# Substitutions in an antibody Fv directed at a DoxX protein

A glutamate projecting from a helix, with an arginine one turn before it and a glutamine one turn after, marked the polar site examined here. The target was a DoxX protein from Sphingobacteriaceae, and the binder was an antibody Fv of 222 residues.

Target sequence: MEQNQSNSKASLWTGGILKGLVSTFLLFDALMKVIKHQRSIEGTEQLGLNESSVQPLGIYLLLATLLYIVPRTTVIGGLFLTAYLGGAAAITYSANINGHSFIFPIVFAIVMWMAEYLRNVKIRTSLPIIK

Starting Fv: VH: QVQLQESGAELVRPGASVKLSCKASGYTSPPYSFNWVKQRPGQGLEWIGNIYYDDGETNYNQKFKDKATLTVDKSSNTAYIQLSSPTSEDSAVYYCTRKHGSHDYWGQGTTLTVSA VL: DIQLTQSPALMSASPGEKVTMTCSASSSVAYMYWYQQKPRSSPKPWIYLTNYLLSGVPARFSGSGSGTSYSLTISSMEAEDAATYYCQQNYGFRWTFGGGTKLELK

The predicted pose of the binder on its target:
Amino acid sequence: MEQNQSNSKASLWTGGILKGLVSTFLLFDALMKVIKHQRSIEGTEQLGLNESSVQPLGIYLLLATLLYIVPRTTVIGGLFLTAYLGGAAAITYSANINGHSFIFPIVFAIVMWMAEYLRNVKIRTSLPIIK
Amino acid sequence: QVQLQESGAELVRPGASVKLSCKASGYTSPPYSFNWVKQRPGQGLEWIGNIYYDDGETNYNQKFKDKATLTVDKSSNTAYIQLSSPTSEDSAVYYCTRKHGSHDYWGQGTTLTVSA
Amino acid sequence: DIQLTQSPALMSASPGEKVTMTCSASSSVAYMYWYQQKPRSSPKPWIYLTNYLLSGVPARFSGSGSGTSYSLTISSMEAEDAATYYCQQNYGFRWTFGGGTKLELK
Repeated sequence: MEQNQSNSKASLWTGGILKGLVSTFLLFDALMKVIKHQRSIEGTEQLGLNESSVQPLGIYLLLATLLYIVPRTTVIGGLFLTAYLGGAAAITYSANINGHSFIFPIVFAIVMWMAEYLRNVKIRTSLPIIK
Repeated sequence: QVQLQESGAELVRPGASVKLSCKASGYTSPPYSFNWVKQRPGQGLEWIGNIYYDDGETNYNQKFKDKATLTVDKSSNTAYIQLSSPTSEDSAVYYCTRKHGSHDYWGQGTTLTVSA
Repeated sequence: DIQLTQSPALMSASPGEKVTMTCSASSSVAYMYWYQQKPRSSPKPWIYLTNYLLSGVPARFSGSGSGTSYSLTISSMEAEDAATYYCQQNYGFRWTFGGGTKLELK
């Protein structure tokens, strides 16, 4: 059947690029929330959440992203990030029920796990899609 | 405290371009964005547009896109609105605003009078 | 753009009376802002994100609503509450104001 298809040099390189982009974006977003930058406050208010939510969300995101970056805790970090992105999707949907912007956190989570799928045989064997 | 200091009242003739200013001051970091609001005597509030401080990007209410030009001067923390070809319809009070945290700070308003 | 319609345009209330004014949006919005303006003064932020009172706003004020219908309520009118109230939405960082409700003391 489909065996060992992610061991190619292109698969590892693609996964590494995706993880780098995802991690850089999340780390930047987390730091902006932690310092309560005005951009983050106003963006969070566009979703209907007041200023007091900004820093706790930033701290959560920062810790989850650091766990994701560290190879020994990548899966745990990825799970916490998935929870964060799922919450972001729900809140974005609630703030704009006629829009499609809630899809971005979902796609972001899919890209994150695609990167890990391409880079990590253990993750590939844990997902029953490909053997 | 964050304060917005708007320029003084202006009396202009029709067609004479005018530029109003709004200076941000206080102990806080530089502004993120400025919004401008028009209010004619005895009338409601109209949003003119906004400008982002760091890159100068602007968004305009379609009604004002050919009337108003928004700019910023980073060295002085000052936002400007320039009104081209003023008419009597442009006689109003012009407010600048910015947010700091969740609070909107409004300037005192600049009265513009366009003589007939 | 989203248009906001406030009603009534003008209302009066006696001291102690409950006051409710409304703001209708042309399409659904997630939250609403309210401003109080007295004559010859700049507008003051009053309520943000539908129901949060700004610092210094008396507890007799409240905001509520969702979708296309929002309201500002004063549980017991006081003389100092006589002013014009504007609703405002800012979705996408583009602002729209309602036409205002002028509240007078009877």

Every structure and every effect on binding described here was computed, not measured. Residues are numbered sequentially along each chain, without an antibody numbering scheme.

In the starting model, that glutamate, target E42, lay against heavy-chain Y32 and K99 and light-chain F93. Light-chain Y31, N90 and G92 hydrogen-bonded to target Q46, while CDR-H3 made polar contacts with target Q38, E45 and E51. A script chose the substitutions, and each candidate was built on and compared with the running best, initially the starting Fv.

## Light-chain F93S

Light-chain F93S was predicted to impair binding severely. The CDR-L3 phenylalanine had rested against target E42 and Q46, and with serine the model could not place the Fv reliably. Long polar side chains offer methylene groups for a ring to cover, and serine was probably too small to do so.

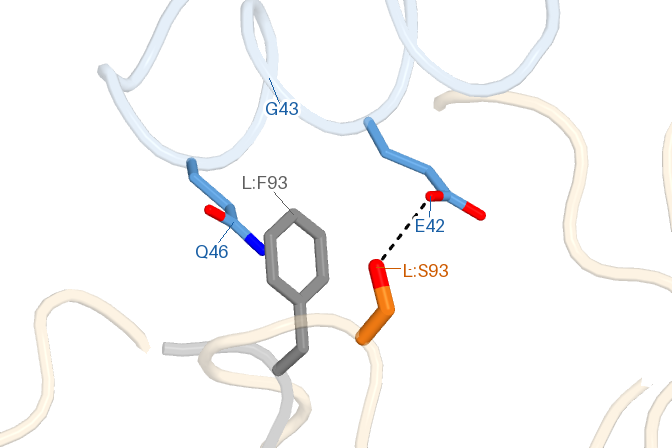
Light-chain F93S beside target E42, G43 and Q46, with the old side chain gray, the new one orange and target residues blue. Each close-up shows one of several predicted models, with close polar atoms joined by dashes; some don't hold up in repeat predictions, and the text doesn't count them.

## Light-chain A30L

With light-chain A30L, the Fv was less likely to bind, by the model. This CDR-L1 position exchanged a contact with target A95 for contacts with Q46 and L47. Elsewhere, heavy-chain Y52 and D54 gained contacts around target R39 and E42 while heavy-chain Y32 and K99 lost some, so no single contact explained the decline.

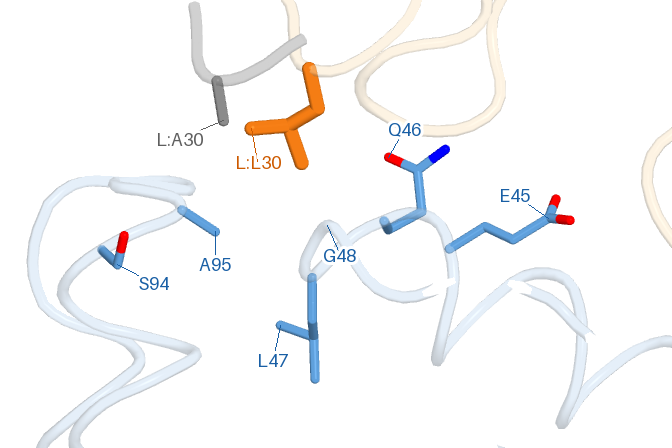
Light-chain A30L with target E45 to G48, S94 and A95.

## Heavy-chain K99L

The model rated heavy-chain K99L far less likely to bind. The CDR-H3 lysine had lain against target E42 and formed a salt bridge with E45, whereas leucine only grazed Q38 and E42. Several light-chain contacts also disappeared, although CDR-H2 gained others. Removing a positive charge beside two glutamates plausibly contributed to the loss.

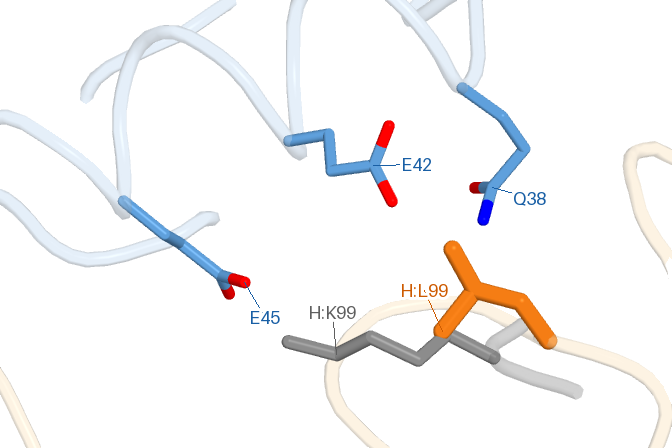
Heavy-chain K99L near target Q38, E42 and E45.

## Heavy-chain N50K/light-chain L49F

The pair heavy-chain N50K/light-chain L49F was predicted to improve binding, and this candidate became the running best. In CDR-H2, an asparagine without a stable target contact gave way to a lysine that formed a salt bridge with target E42. In CDR-L2, phenylalanine kept the leucine's contacts with target E45, G48 and N50 and added target L49.

The Fv also shifted. Heavy-chain P31 and Y52 came against target H37, and P31 made a backbone hydrogen bond with target Q38, while heavy-chain Y32 lost its packing against target Q38, R39 and E42. Charge pairing, broader packing and the new orientation could all have helped, but neither substitution was tested alone.

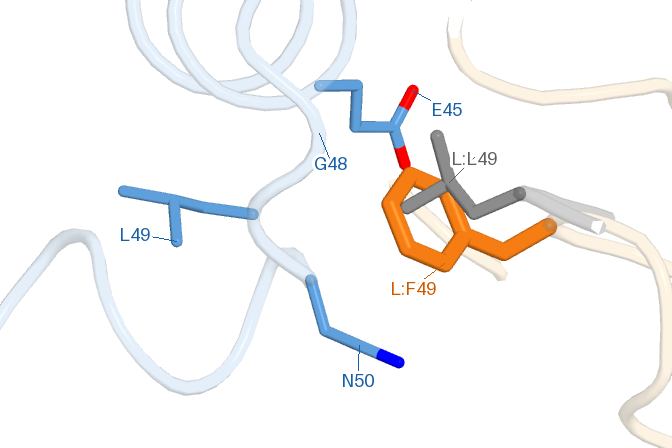
Light-chain L49F against target E45, G48, L49 and N50.

## Light-chain F93G

On the new running best, light-chain F93G caused a large predicted impairment of binding. The ring had covered target R39, E42 and G43, and without it no dependable arrangement of the complex emerged. Together with the serine result, this suggested that both orientations relied on a bulky side chain here.

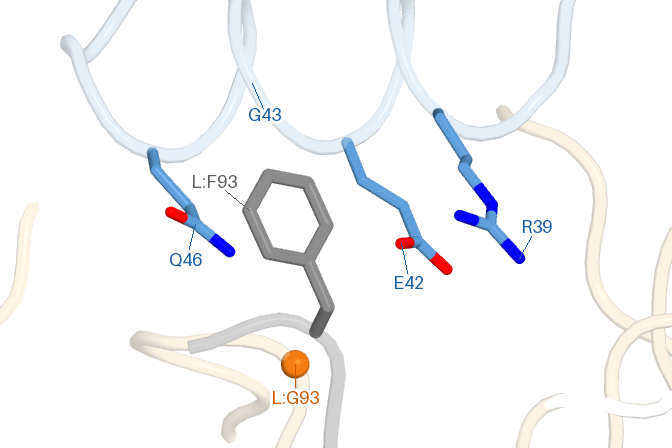
Light-chain F93G with target R39, E42, G43 and Q46.

## Heavy-chain Y32T

Heavy-chain Y32T lowered the modelled likelihood of binding. Threonine packed against target Q38, which the CDR-H1 tyrosine had by then only brushed, and new contacts appeared elsewhere with target R39, Q46 and I97. However, heavy-chain P31 and Y52 left target H37, and the backbone bond from P31 to target Q38 was lost. The tyrosine may therefore have helped to position its neighbours.

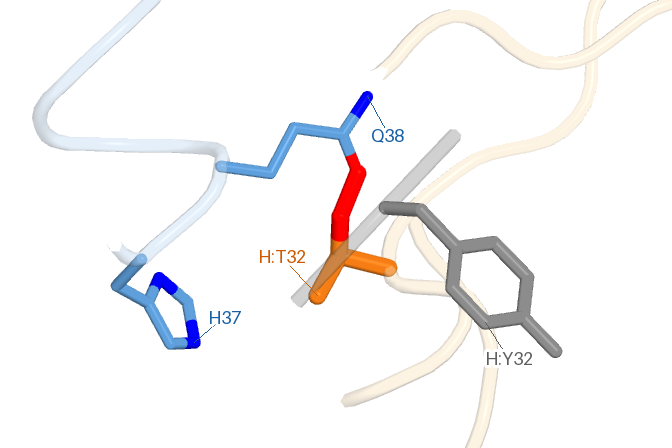
Heavy-chain Y32T near target H37 and Q38, with the old binder superimposed on the new pose.

## Heavy-chain D55L

The candidate carrying heavy-chain D55L was much less likely to bind, by the model. The CDR-H2 aspartate had formed a salt bridge with target R39, and the leucine variant could not be positioned with confidence. Leucine is similarly branched but uncharged and hydrophobic, which pointed to the lost charge pair as the likely cause.

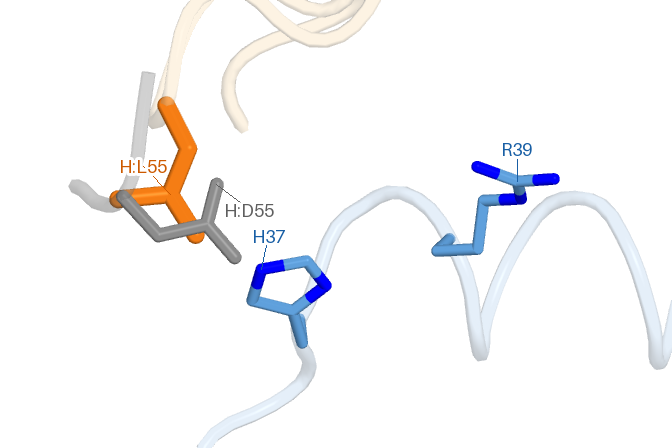
Heavy-chain D55L beside target H37 and R39.

## Heavy-chain P31Y

Heavy-chain P31Y made the Fv more likely to bind, by the model, and was carried forward with the earlier pair. Like proline, the CDR-H1 tyrosine contacted target I35 and H37 and made the backbone hydrogen bond with Q38. The contact with target K36 was lost, as was one between heavy-chain H100 and target I41. The contacts alone did not explain the gain, although a broader ring may have covered I35 and H37 more fully.

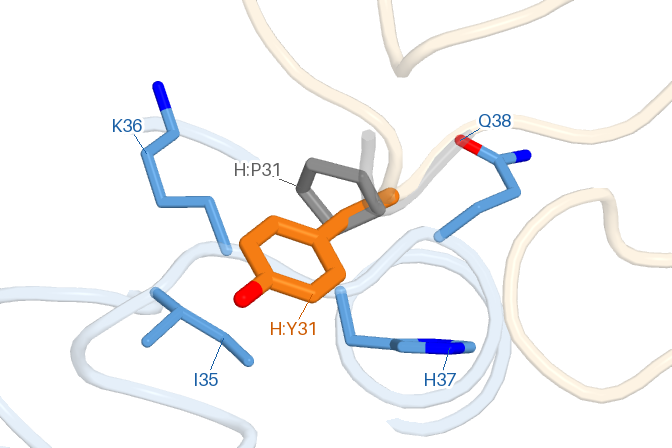
Heavy-chain P31Y with target I35, K36, H37 and Q38.

## Heavy-chain D54Q

Predicted binding fell sharply with heavy-chain D54Q. The CDR-H2 aspartate had packed against target H37 and hydrogen-bonded to it, whereas glutamine left the placement of the Fv uncertain. Since glutamine can also form hydrogen bonds, the shorter reach or negative charge of aspartate seemed to matter.

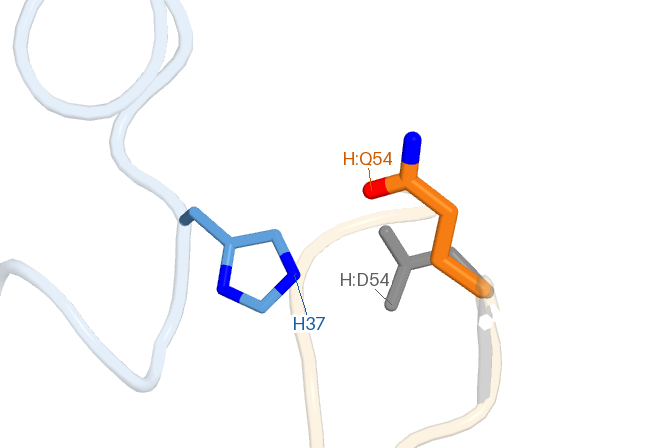
Heavy-chain D54Q beside target H37, with the variant superimposed on the earlier design's pose.

## Heavy-chain H100I

Heavy-chain H100I was predicted to impair binding. The CDR-H3 histidine had hydrogen-bonded to the backbone of target K36 and leaned on Q38, while isoleucine made only glancing contacts with K36, Q38, I41 and E51. An aliphatic side chain cannot form hydrogen bonds, and its loose packing apparently offered too little in return.

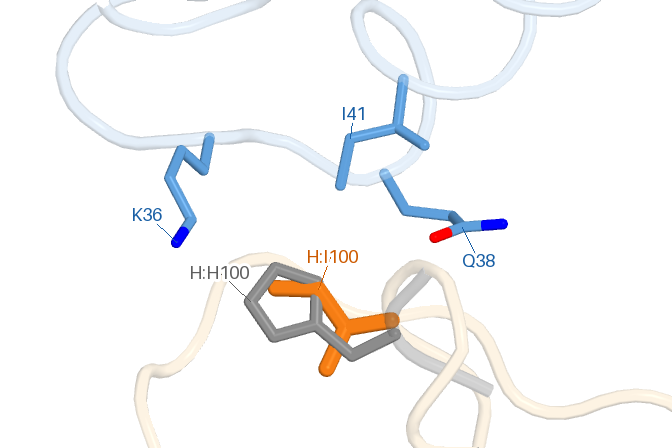
Heavy-chain H100I among target K36, Q38 and I41.

## Heavy-chain K99F

By the model, heavy-chain K99F left the Fv less likely to bind. The lysine now only skimmed target Q38, whereas phenylalanine packed against it, and light-chain Y48 and Y52 gained contacts with target E45 and N50, respectively. These additions did not account for the decline. As with leucine, the cost may have come from removing a positive charge near an acidic surface, even without a direct salt bridge.

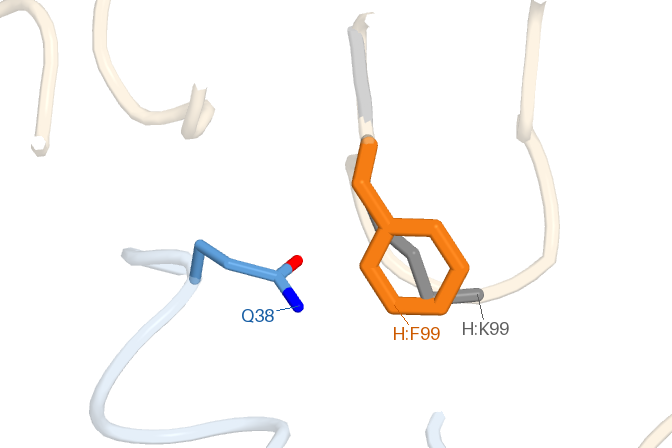
Heavy-chain K99F next to target Q38.

## Heavy-chain Y52I/light-chain Y48N

Together, heavy-chain Y52I/light-chain Y48N were predicted to impair binding greatly. The CDR-H2 tyrosine had spanned target H37, Q38, R39 and E42 and hydrogen-bonded to E42, but isoleucine retained only Q38. The light-chain framework tyrosine had scarcely reached target N50, and asparagine made no lasting contact. Other light-chain contacts rearranged around target E45, Q46 and G48. The heavy-chain substitution seemed the likelier cause, although the two were not separated.

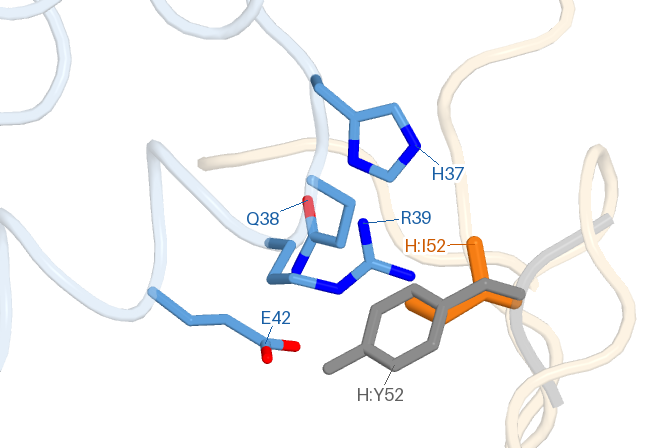
Heavy-chain Y52I with target H37, Q38, R39 and E42.

## Heavy-chain Y32H/light-chain G92H

Heavy-chain Y32H/light-chain G92H left predicted binding essentially unchanged, and the pair was not kept. Before and after, the heavy-chain position had only marginal contact with target Q38, and the light-chain position with target Q46. Histidine, unlike threonine, may have preserved a supporting role of the aromatic ring in CDR-H1, though offsetting effects could not be excluded.

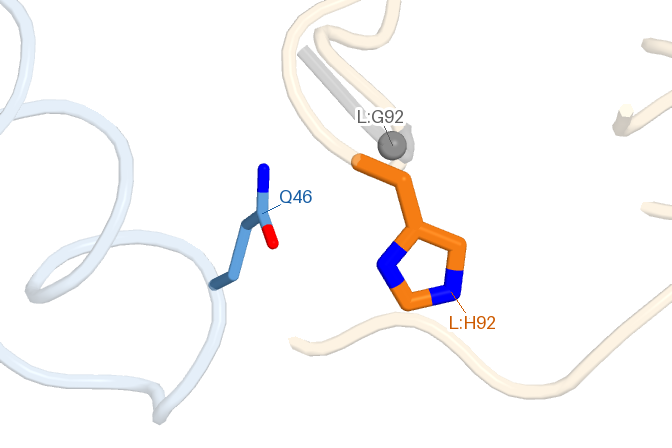
Light-chain G92H beside target Q46.

## Heavy-chain G101Q/light-chain F93S

The heavy-chain G101Q/light-chain F93S candidate was far less likely to bind, by the model. In CDR-H3, glutamine kept the backbone hydrogen bond to target Q38 and added contacts with K36, I41 and E51. Serine hydrogen-bonded to target E42 but gave up the ring's packing across E42, G43 and Q46. The earlier light-chain F93 variants implicated the missing ring, without clearing the glutamine.

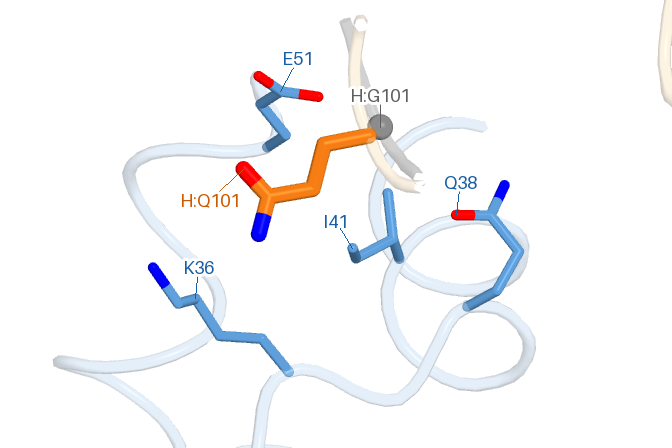
Heavy-chain G101Q with target K36, Q38, I41 and E51.

## Heavy-chain G101E

Heavy-chain G101E impaired predicted binding. Glutamate retained the backbone bond to target Q38, packed against K36, I41 and E51, and formed a salt bridge with K36. It also brought its negative charge close to target E51, and heavy-chain D54 lost its packing against target H37. Repulsion may have outweighed the salt bridge, or the loop may have preferred glycine, which would also fit the glutamine candidate.

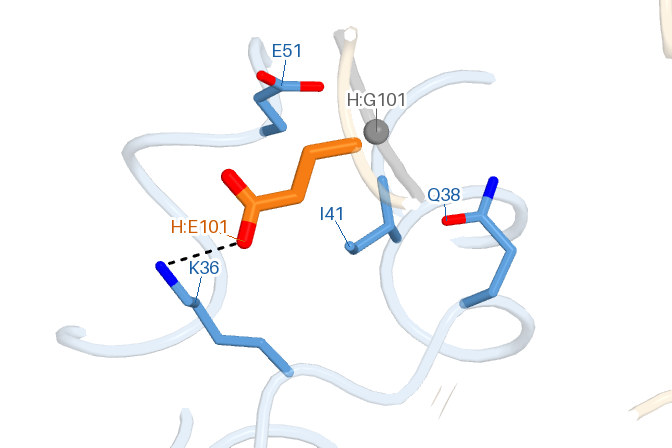
Heavy-chain G101E with target K36, Q38, I41 and E51.

## Heavy-chain P31Y/N50K with light-chain L49F

The best design overall combined heavy-chain P31Y/N50K with light-chain L49F. By the model, it was far more likely to bind than the starting Fv, and its interface was predicted with confidence.

Final Fv: VH: QVQLQESGAELVRPGASVKLSCKASGYTSPYYSFNWVKQRPGQGLEWIGKIYYDDGETNYNQKFKDKATLTVDKSSNTAYIQLSSPTSEDSAVYYCTRKHGSHDYWGQGTTLTVSA VL: DIQLTQSPALMSASPGEKVTMTCSASSSVAYMYWYQQKPRSSPKPWIYFTNYLLSGVPARFSGSGSGTSYSLTISSMEAEDAATYYCQQNYGFRWTFGGGTKLELK

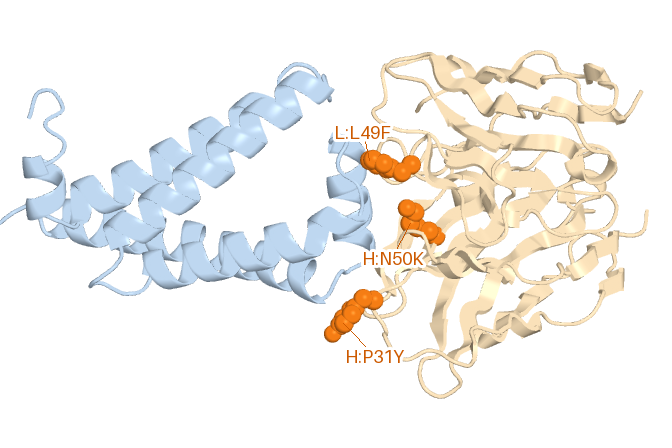
The whole final complex, with the target pale blue, the binder pale orange and side chains that differ from the start as orange spheres.

The predictions favored complementary charges in CDR-H2: heavy-chain K50 opposite target E42, heavy-chain D55 and E57 opposite target R39, and the short heavy-chain D54 at target H37. They also favored aromatic packing, with light-chain F93 over target E42, G43 and Q46, heavy-chain Y52 across target H37, Q38, R39 and E42, heavy-chain Y31 on target I35 and H37, and light-chain F49 on target E45 and the following loop. Of these binder residues, K50, Y52 and F49 were varied only in pairs, and E57 was never varied.

Hydrogen bonds completed the modelled interface, linking heavy-chain H100, G101 and S102 to target K36, Q38 and E51, and light-chain Y33 and N90 to target E45 and Q46. The predictions argued against shrinking light-chain F93, neutralizing heavy-chain D54, D55 or K99, making heavy-chain H100 aliphatic, removing the ring at heavy-chain Y32, or placing an acid beside target E51. Additional contacts alone were no guarantee of better predicted binding.